Editing a nanobody against a cyclophilin TM1367-like domain

The binder covers a surface of strands, loops and a short helical turn, where aromatic side chains and prolines lie among charged residues. This surface belongs to a cyclophilin TM1367-like domain-containing protein, and the binder is a nanobody of 122 residues. All structures and binding outcomes here are computational estimates, and none has been measured.

Target sequence: MGTLVLIFESVGEVEVELSGKNPKTVEAIIRATPFESRVNLWGDEIYFRTPVKVPQEVGEEVVELGAVAYWPPGDALCVFFGPTPVSRPGEIRPASPVNVIGRVKGDLERLRKVKQGERVRVEYRP

Starting binder: QVQLQESGGGLVQAGGSLRLSCAASGSTSNILLMGWYRQAPGKEREFVATILLFKYINYADSVKGRFTISRDNAKNTVYLQMNSLKPEDTAVYYCAVFLRFSFGDSTETTYWGQGTQVTVSS

Folding the sequences together gives this model.
């Protein structure tokens, strides 16, 4: 399985190790690449709109640190690098269930430099 | 732009009930998540409850079973029914709305009300 790459204006390339949890969602995201979008921040979550429209697959209400997921209500990809405004202590909680597609490879601290409204490009590298 | 009007705060004895309301006006079509946060003096603002388009509700552990959030989409209004109130619930309660997003054209994806005081006496 290849690599999904998120290219942020502020920090450059962030690689995503894809998982097998939500294969229909992963396939839809790959088919839509490359695409560009604009960053939104929500606590320690980056999210941005995609051209992908898929329903909840194997939805998770709580995710692990570094998770990358598709959020159906917003047609969005999400990157979780810490708590969100609705997280309970010790957990990372999306606004509603998400289809986890992978995790960020490497250092998460640089994601804190990503800015509201900056451009992001999403690529798939087989 | 979203404007928020909160109401329903006040003074109540422990064990009592209050119902908070927050009406959103202005550019409301992009509102995805509505909720309540609270801040006691000298403390950080903390999450209380959120509701996403009727389907998904989240509560802070400290209020589960006592507070109920609901939403009237026709009125763009969110409610917080607070039962079995404790002195620890004393705080300024803030209504919040979170936009789905617009193309990163604003730093304002979250709008806050001015707050309403809830005081629970023992």
């Amino acid at each position: 399985m290849g690599t999904l790459v998120l290219i942020f204006e502020s920090v450059g390339e962030v690689e995503v190790e894809l998982s097998g949890k939500n294969p229909k969602t992963v396939e839809a995201i790959i088919r839509a690449t490359p695409f560009e979008s604009r960053v939104n921040l929500w606590g320690d979550e980056i999210y941005f709109r995609t051209p992908v429209k898929v329903p909840q697959e194997v939805g998770e209400e709580v995710v692990e640190l570094g998770a990358v997921a598709y959020w159906p209500p917003g047609d969005a990809l999400c990157v979780f690098f810490g708590p969100t405004p609705v997280s309970r202590p010790g957990e990372i909680r999306p606004a509603s269930p998400v289809n986890v597609i992978g995790r960020v490879k490497g250092d998460l601290e640089r994601l804190r430099k990503v800015k509201q409204g900056e451009r992001v490009r999403v690529e798939y590298r087989p | 732009q979203v404007q928020l009007q909160e109401s329903g705060g006040g003074l109540v004895q422990a064990g009592g009930s209050l119902r908070l309301s927050c009406a959103a006006s202005g550019s409301t079509s992009n509102i995805l998540l509505m909720g309540w946060y609270r801040q006691a003096p000298g403390k950080e603002r903390e999450f209380v409850a959120t509701i996403l388009l009727f389907k998904y509700i989240n509560y802070a552990d400290s209020v589960k079973g006592r507070f109920t959030i609901s939403r009237d989409n026709a009125k763009n209004t969110v409610y917080l029914q607070m039962n079995s109130l404790k002195p620890e619930d004393t705080a300024v309660y803030y209504c919040a709305v979170f936009l789905r997003f617009s193309f990163g054209d604003s730093t304002e994806t979250t709008y806050w009300g001015q707050g309403t005081q809830v005081t629970v006496s023992s």

Numbering runs sequentially along each chain and follows no antibody scheme. Edits are always in the binder, whose three variable loops are CDR1, CDR2 and CDR3. Each variant is made from, and compared with, the parent sequence, meaning the best design so far.

1. Binder Thr50 in CDR2 rests on target Val86, while Thr109 in CDR3 grazes target Asn40, Leu41 and Gln116. Could Thr50 to Tyr with Thr109 to Asp give a tighter predicted hold? Result: No, a looser one, and the variant has no reliable pose. The large ring may crowd target Val86, or the new charge may be unwelcome; the two effects cannot be separated.

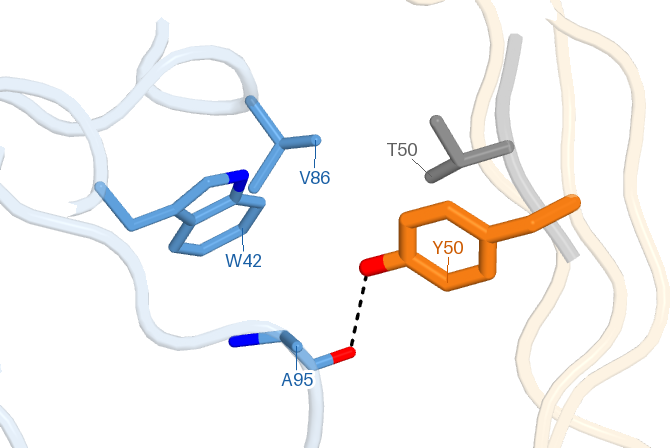
Thr50 to Tyr near target Trp42, Val86 and Ala95, with the old side chain gray, the new one orange and target residues blue. The close-ups each come from a single predicted structure, whose polar contacts are dashed; a bond that most other predictions lack is treated as absent in the text.

2. Binder Leu52 in CDR2 only brushes target Trp71, Pro73 and Ser96. Is Leu52 to Thr predicted to be deleterious to binding? Result: No, it is advantageous in the model and enters the parent sequence. Thr52 merely grazes target Ala95, but binder Phe54 now packs against target Pro73, and binder Phe98 against target Pro85. The smaller, more polar residue may let other side chains settle closer.

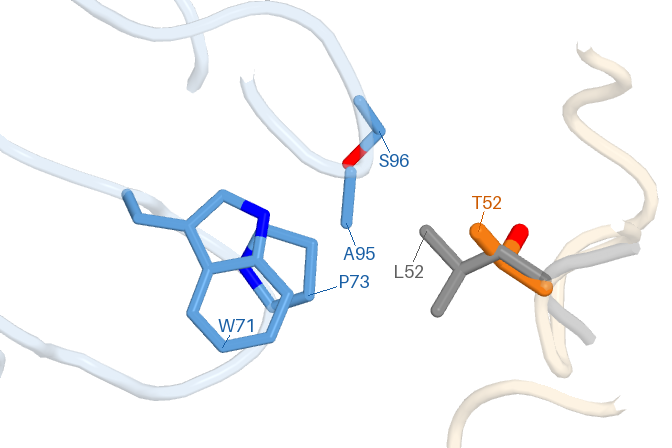
Leu52 to Thr, with target Trp71, Pro73, Ala95 and Ser96.

3. Binder Leu32 in CDR1 lies against target Trp71, and Thr109 still skims target Asn40, Leu41 and Gln116. Does Leu32 to Asn with Thr109 to Phe weaken the modelled interaction? Result: Yes, greatly, and no dependable pose emerges. An amide is probably a poor substitute for leucine against a tryptophan ring, though the bulk added at 109 could also be responsible.

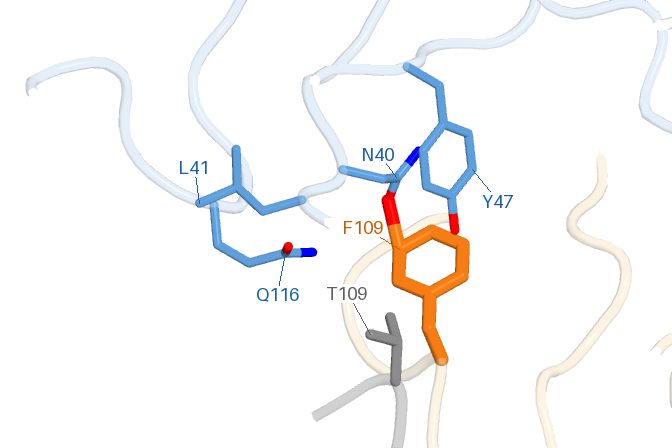
Thr109 to Phe, with target Asn40, Leu41, Tyr47 and Gln116.

4. Binder Thr52 makes only slight contact with target Ala95. Is predicted binding lower or higher after Thr52 to Val? Result: Much lower, with the binder's placement uncertain. Valine has nearly the shape of threonine but replaces its hydroxyl with a methyl. Since Thr also beats Leu here, the hydroxyl seems to matter, although its contacts with the target do not show why.

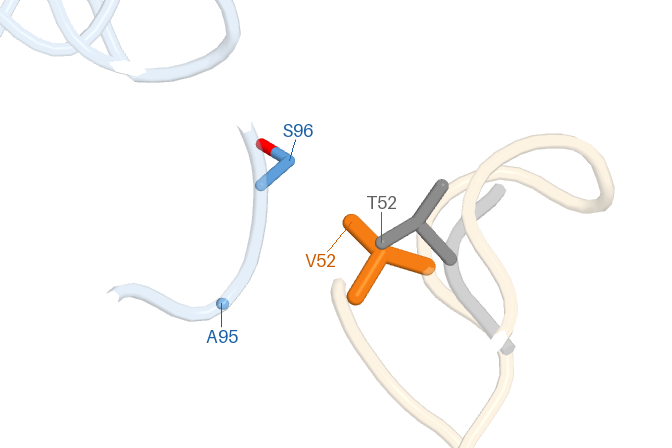
Thr52 to Val, with target Ala95 and Ser96.

5. Binder Arg100 in CDR3 now makes a backbone hydrogen bond to target Tyr47. Could Arg100 to Pro tighten the computed hold? Result: Yes, the predicted hold is tighter, and the edit is kept. Pro100 retains the bond and packs against target Tyr47 and Trp71. Binder Phe98 trades target Pro85 for Tyr47, and binder Thr107 leaves target Gln116. Proline often sits well against aromatic rings, and it may also stiffen the loop.

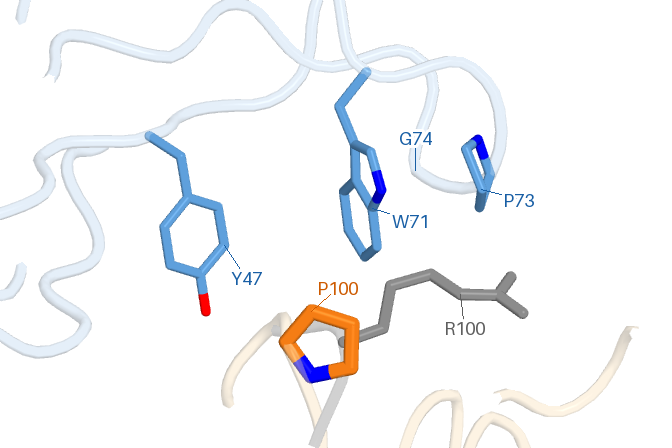
Arg100 to Pro, with target Tyr47, Trp71, Pro73 and Gly74.

6. Binder Tyr56 in CDR2 hydrogen-bonds to target Glu61 and packs against it and target Ala95, Ser96 and Pro97. Is Tyr56 to Trp deleterious in the prediction? Result: Yes, predicted binding falls. Trp56 keeps most of the packing but loses Ala95 and the hydrogen bond. Its ring nitrogen apparently cannot stand in for the tyrosine hydroxyl.

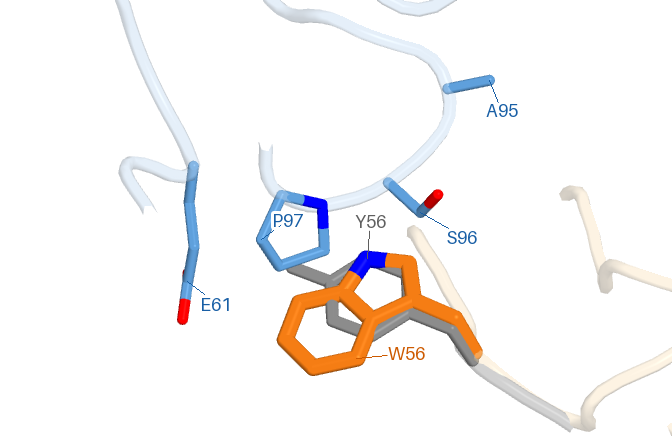
Tyr56 to Trp, with target Glu61, Ala95, Ser96 and Pro97.

7. Binder Phe101 in CDR3 sits against target Tyr47, Arg49 and Gly74. Is Phe101 to Trp expected to weaken the interaction? Result: Yes, the modelled interaction weakens. Trp101 keeps those neighbors and reaches target Phe48 and Ala76 too, so lost contacts are not the explanation. The larger ring may fit only with some strain.

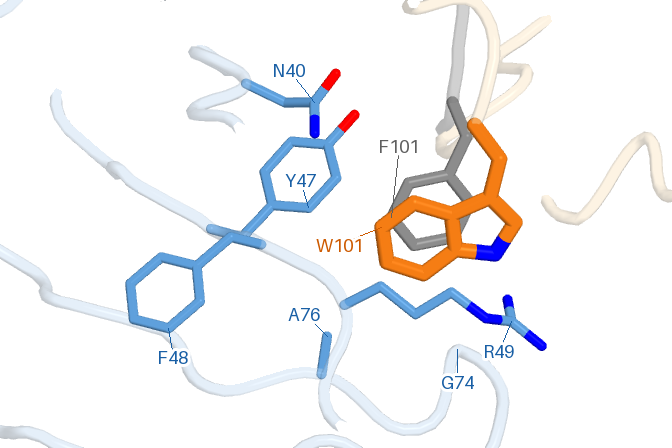
Phe101 to Trp, with target Tyr47, Phe48, Arg49, Gly74 and Ala76.

8. In CDR3, binder Phe98 packs against target Trp42 and Tyr47, and Phe101 against target Tyr47, Arg49 and Gly74. Is computed binding lower or higher after Phe98 to His with Phe101 to Leu? Result: Much higher, and both edits join the parent sequence. His98 only brushes Trp42 and Tyr47, while Leu101 nestles against target Tyr47, Phe48 and Arg49 and makes a backbone hydrogen bond to Arg49. Binder Leu32, Phe47 and Thr52 gain packing on target Gly74, Pro85 and Ala95, respectively, while binder Tyr37, Tyr59 and Pro100 lose hydrogen bonds. Smaller side chains may let the whole interface reseat, but neither edit alone can be credited.

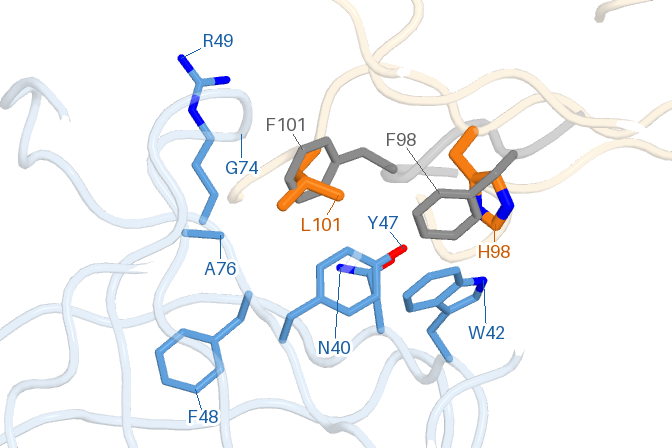
Phe98 to His and Phe101 to Leu, with target Trp42, Tyr47, Phe48 and Arg49.

9. Binder Asn58 in CDR2 leans on target Val86 and hydrogen-bonds to the backbone of target Ala95. Could Asn58 to Ser give a tighter hold in the model? Result: No, the predicted hold is far looser. Ser58 just grazes Ala95, and binder Leu101 shifts from target Tyr47, Phe48 and Arg49 to Arg38 and Asn40. Serine is probably too short to bridge Val86 and Ala95, and losing that anchor seems to disturb CDR3 too.

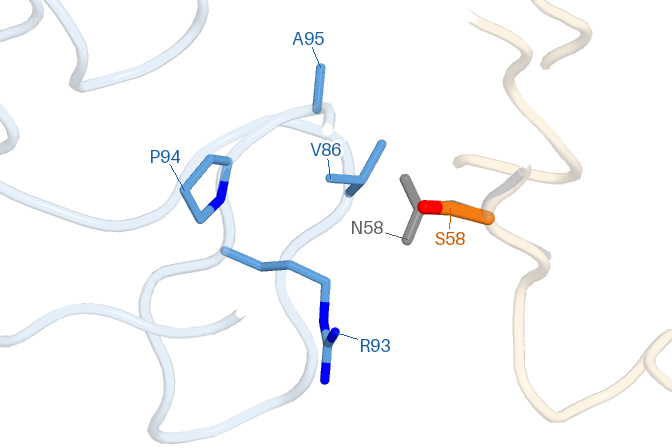
Asn58 to Ser, with target Val86, Arg93, Pro94 and Ala95.

10. Binder Leu32 now covers target Trp71 and Gly74. Is Leu32 to Ala predicted to harm binding? Result: Yes, it is strongly deleterious in the model. Ala32 reaches only Trp71. Binder Thr50, Tyr56 and Leu101 lose their packing on target Val86, Glu61 and Tyr47, respectively, and new contacts, such as Leu101 with target Arg38, do not compensate. A methyl group likely fills too little space to steady the binder.

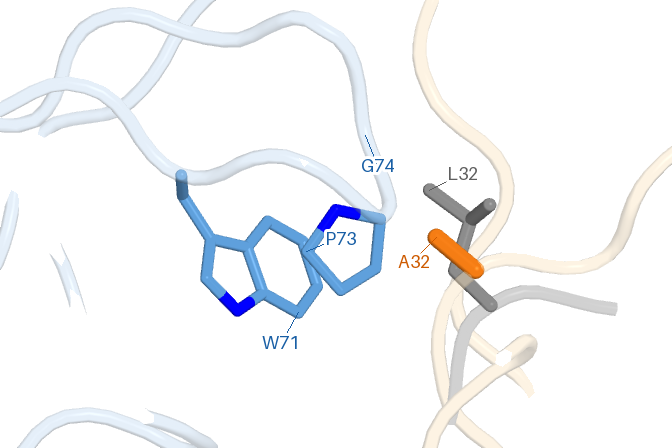
Leu32 to Ala, with target Trp71, Pro73 and Gly74.

11. Binder His98 lightly touches target Trp42 and Tyr47. Does His98 to Leu weaken the computed interaction? Result: Yes, it is predicted to be weaker. Leu98 packs against Tyr47, but binder Asn58 loses target Val86, and binder Leu101 loses target Phe48. The flat, polar histidine may help position other residues, so firmer contact at 98 need not help overall.

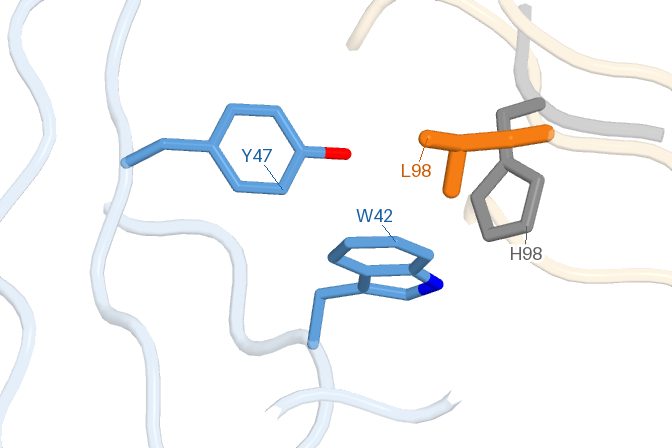
His98 to Leu, with target Trp42 and Tyr47.

12. In the parent sequence, Leu32 rests on target Trp71 and Gly74. Is modelled binding lower or higher after Leu32 to Tyr? Result: Far lower, and the complex cannot be placed with confidence. Tyrosine may be too long and rigid for this spot. Together with the alanine variant, this suggests a need for a medium-sized nonpolar side chain.

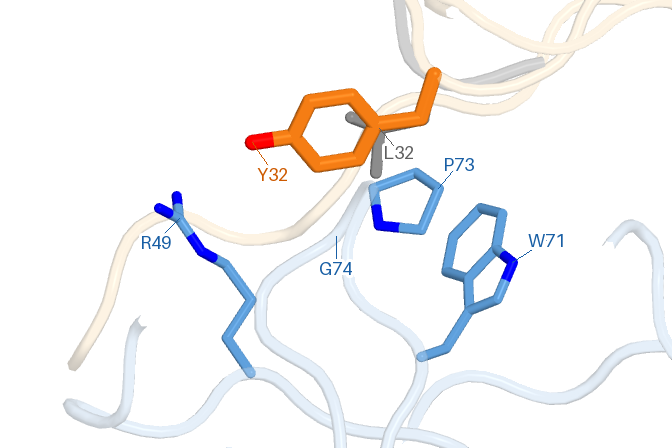
Leu32 to Tyr, with target Arg49, Trp71, Pro73 and Gly74.

13. Binder Phe54 in CDR2 lies against target Pro72 and Pro73. Could Phe54 to Val tighten the predicted hold? Result: No, it loosens in the model. Val54 has no lasting contact with the target, while binder Leu32 loses target Gly74 and binder Thr52 loses target Ala95. Valine presumably lacks the reach and flat face needed to cover the prolines.

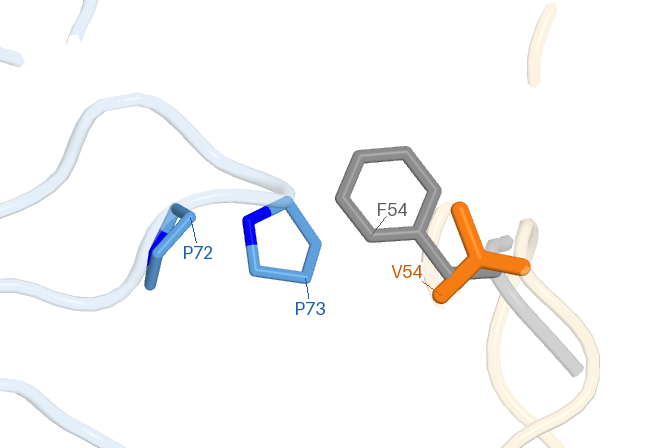
Phe54 to Val, with target Pro72 and Pro73.

14. Binder Tyr56 hydrogen-bonds to target Glu61 and lies along it and target Ser96 and Pro97. Is Tyr56 to Arg deleterious to computed binding? Result: Yes, severely, and the variant finds no trustworthy pose. Arginine could in principle pair with the glutamate, but its flexible chain is probably a poor replacement for the ring's packing.

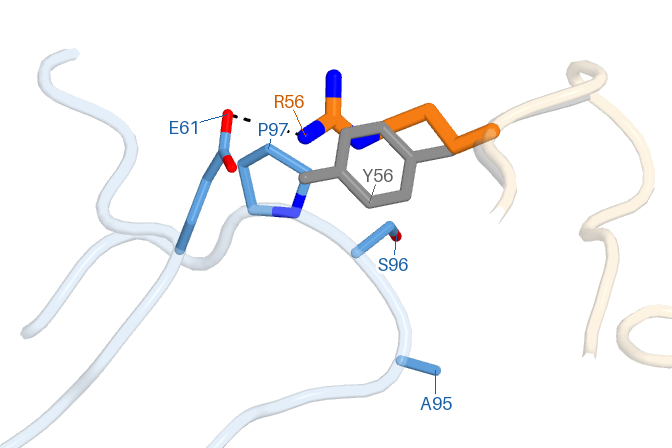
Tyr56 to Arg, with target Glu61, Ala95, Ser96 and Pro97.

15. Binder Leu101 packs against target Tyr47, Phe48 and Arg49, with a backbone hydrogen bond to Arg49; Gly104, also in CDR3, makes one to target Arg38. Does Leu101 to Phe with Gly104 to Phe weaken the predicted interaction? Result: Yes, greatly. Phe101 moves to target Arg38 and Gly117, with a backbone hydrogen bond to target Asn40, and Phe104 finds no stable partner. Binder Phe103 trades target Arg49 for Arg38, and binder Thr109 bonds to target Gln116, while binder Phe47 and Tyr56 each lose some packing. Either bulk at 101 or the loss of glycine's flexibility could displace the loop.

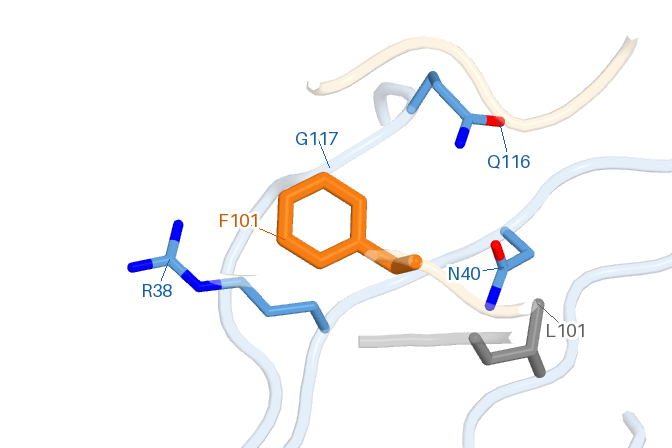
Leu101 to Phe, with the parent superimposed on the variant and target Arg38, Asn40, Gln116 and Gly117 drawn.

16. Binder Tyr56 bonds to target Glu61 and packs along Glu61, Ser96 and Pro97. Is expected binding lower or higher after Tyr56 to Asn? Result: Much lower, with no convincing pose. Asparagine can donate a hydrogen bond, but it is short and has no ring. All three replacements suggest that this position needs both aromatic packing and a well-placed donor.

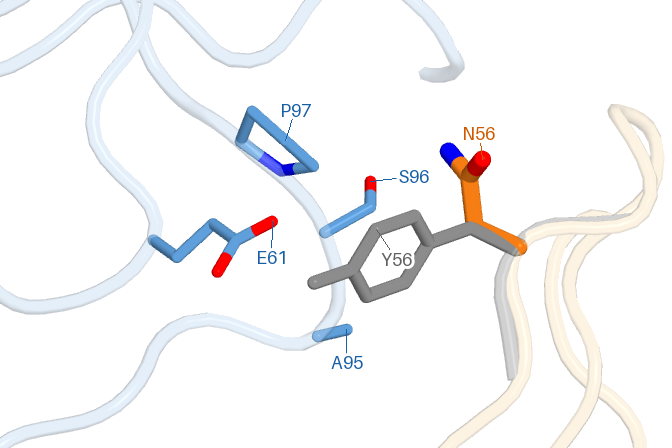
Tyr56 to Asn, with the variant superimposed on the parent and target Glu61, Ala95, Ser96 and Pro97 drawn.

17. Binder Ser102 in CDR3 skims target Ser37, Arg38 and Arg49. Could Ser102 to His give a tighter modelled hold? Result: No, a looser one. His102 grazes only Arg49. Binder Leu101 leaves target Tyr47 and Phe48 for Arg38, and binder Tyr56 loses its packing on target Glu61. The larger residue may push its neighbor out of place.

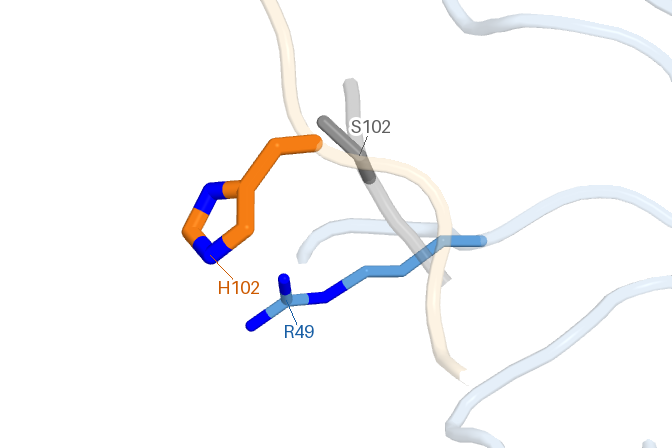
Ser102 to His, with target Arg49.

The best design overall is variant 8, which carries Leu52 to Thr, Phe98 to His, Arg100 to Pro and Phe101 to Leu. Its interface is modelled with confidence, and it is predicted to bind far better than the starting binder.

Final binder: QVQLQESGGGLVQAGGSLRLSCAASGSTSNILLMGWYRQAPGKEREFVATITLFKYINYADSVKGRFTISRDNAKNTVYLQMNSLKPEDTAVYYCAVHLPLSFGDSTETTYWGQGTQVTVSS

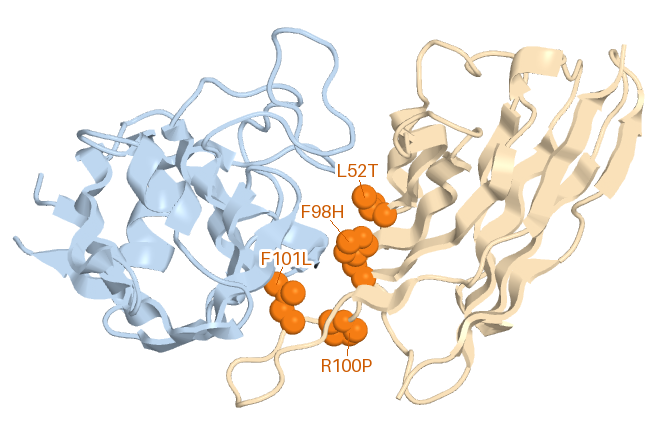
The final complex, with the target pale blue, the binder pale orange and the side chains that differ from the start as orange spheres.

Against this target, the predictions favor closely fitted side chains over added bulk. In CDR1, that means a medium-sized nonpolar Leu32 over target Trp71 and Gly74. In CDR2, they favor the ring of Phe54 on target Pro72 and Pro73, the ring and hydroxyl of Tyr56 at target Glu61, Ser96 and Pro97, the amide of Asn58 between target Val86 and Ala95, and a small, polar Thr52.

In CDR3, they favor Pro100, a small Ser102, and His98 paired with a Leu101 that lies against target Tyr47, Phe48 and Arg49. Other modelled contacts are not tested individually: binder Leu33 on target Trp42, binder Phe47 and Thr50 on target Val86, binder Asp61 in a salt bridge with target Arg88, binder Phe103 on target Arg49 and Pro51, and hydrogen bonds from binder Gly104 and Thr109 to target Arg38 and Asn40.

The predictions argue against shortening binder residues 32, 54 or 58, putting larger rings at 32, 101 or 102, making 52 or 98 aliphatic, and replacing Tyr56. Several poorer variants move residue 101 away from target Tyr47 toward Arg38, so an edit is best judged by its effect on the whole interface.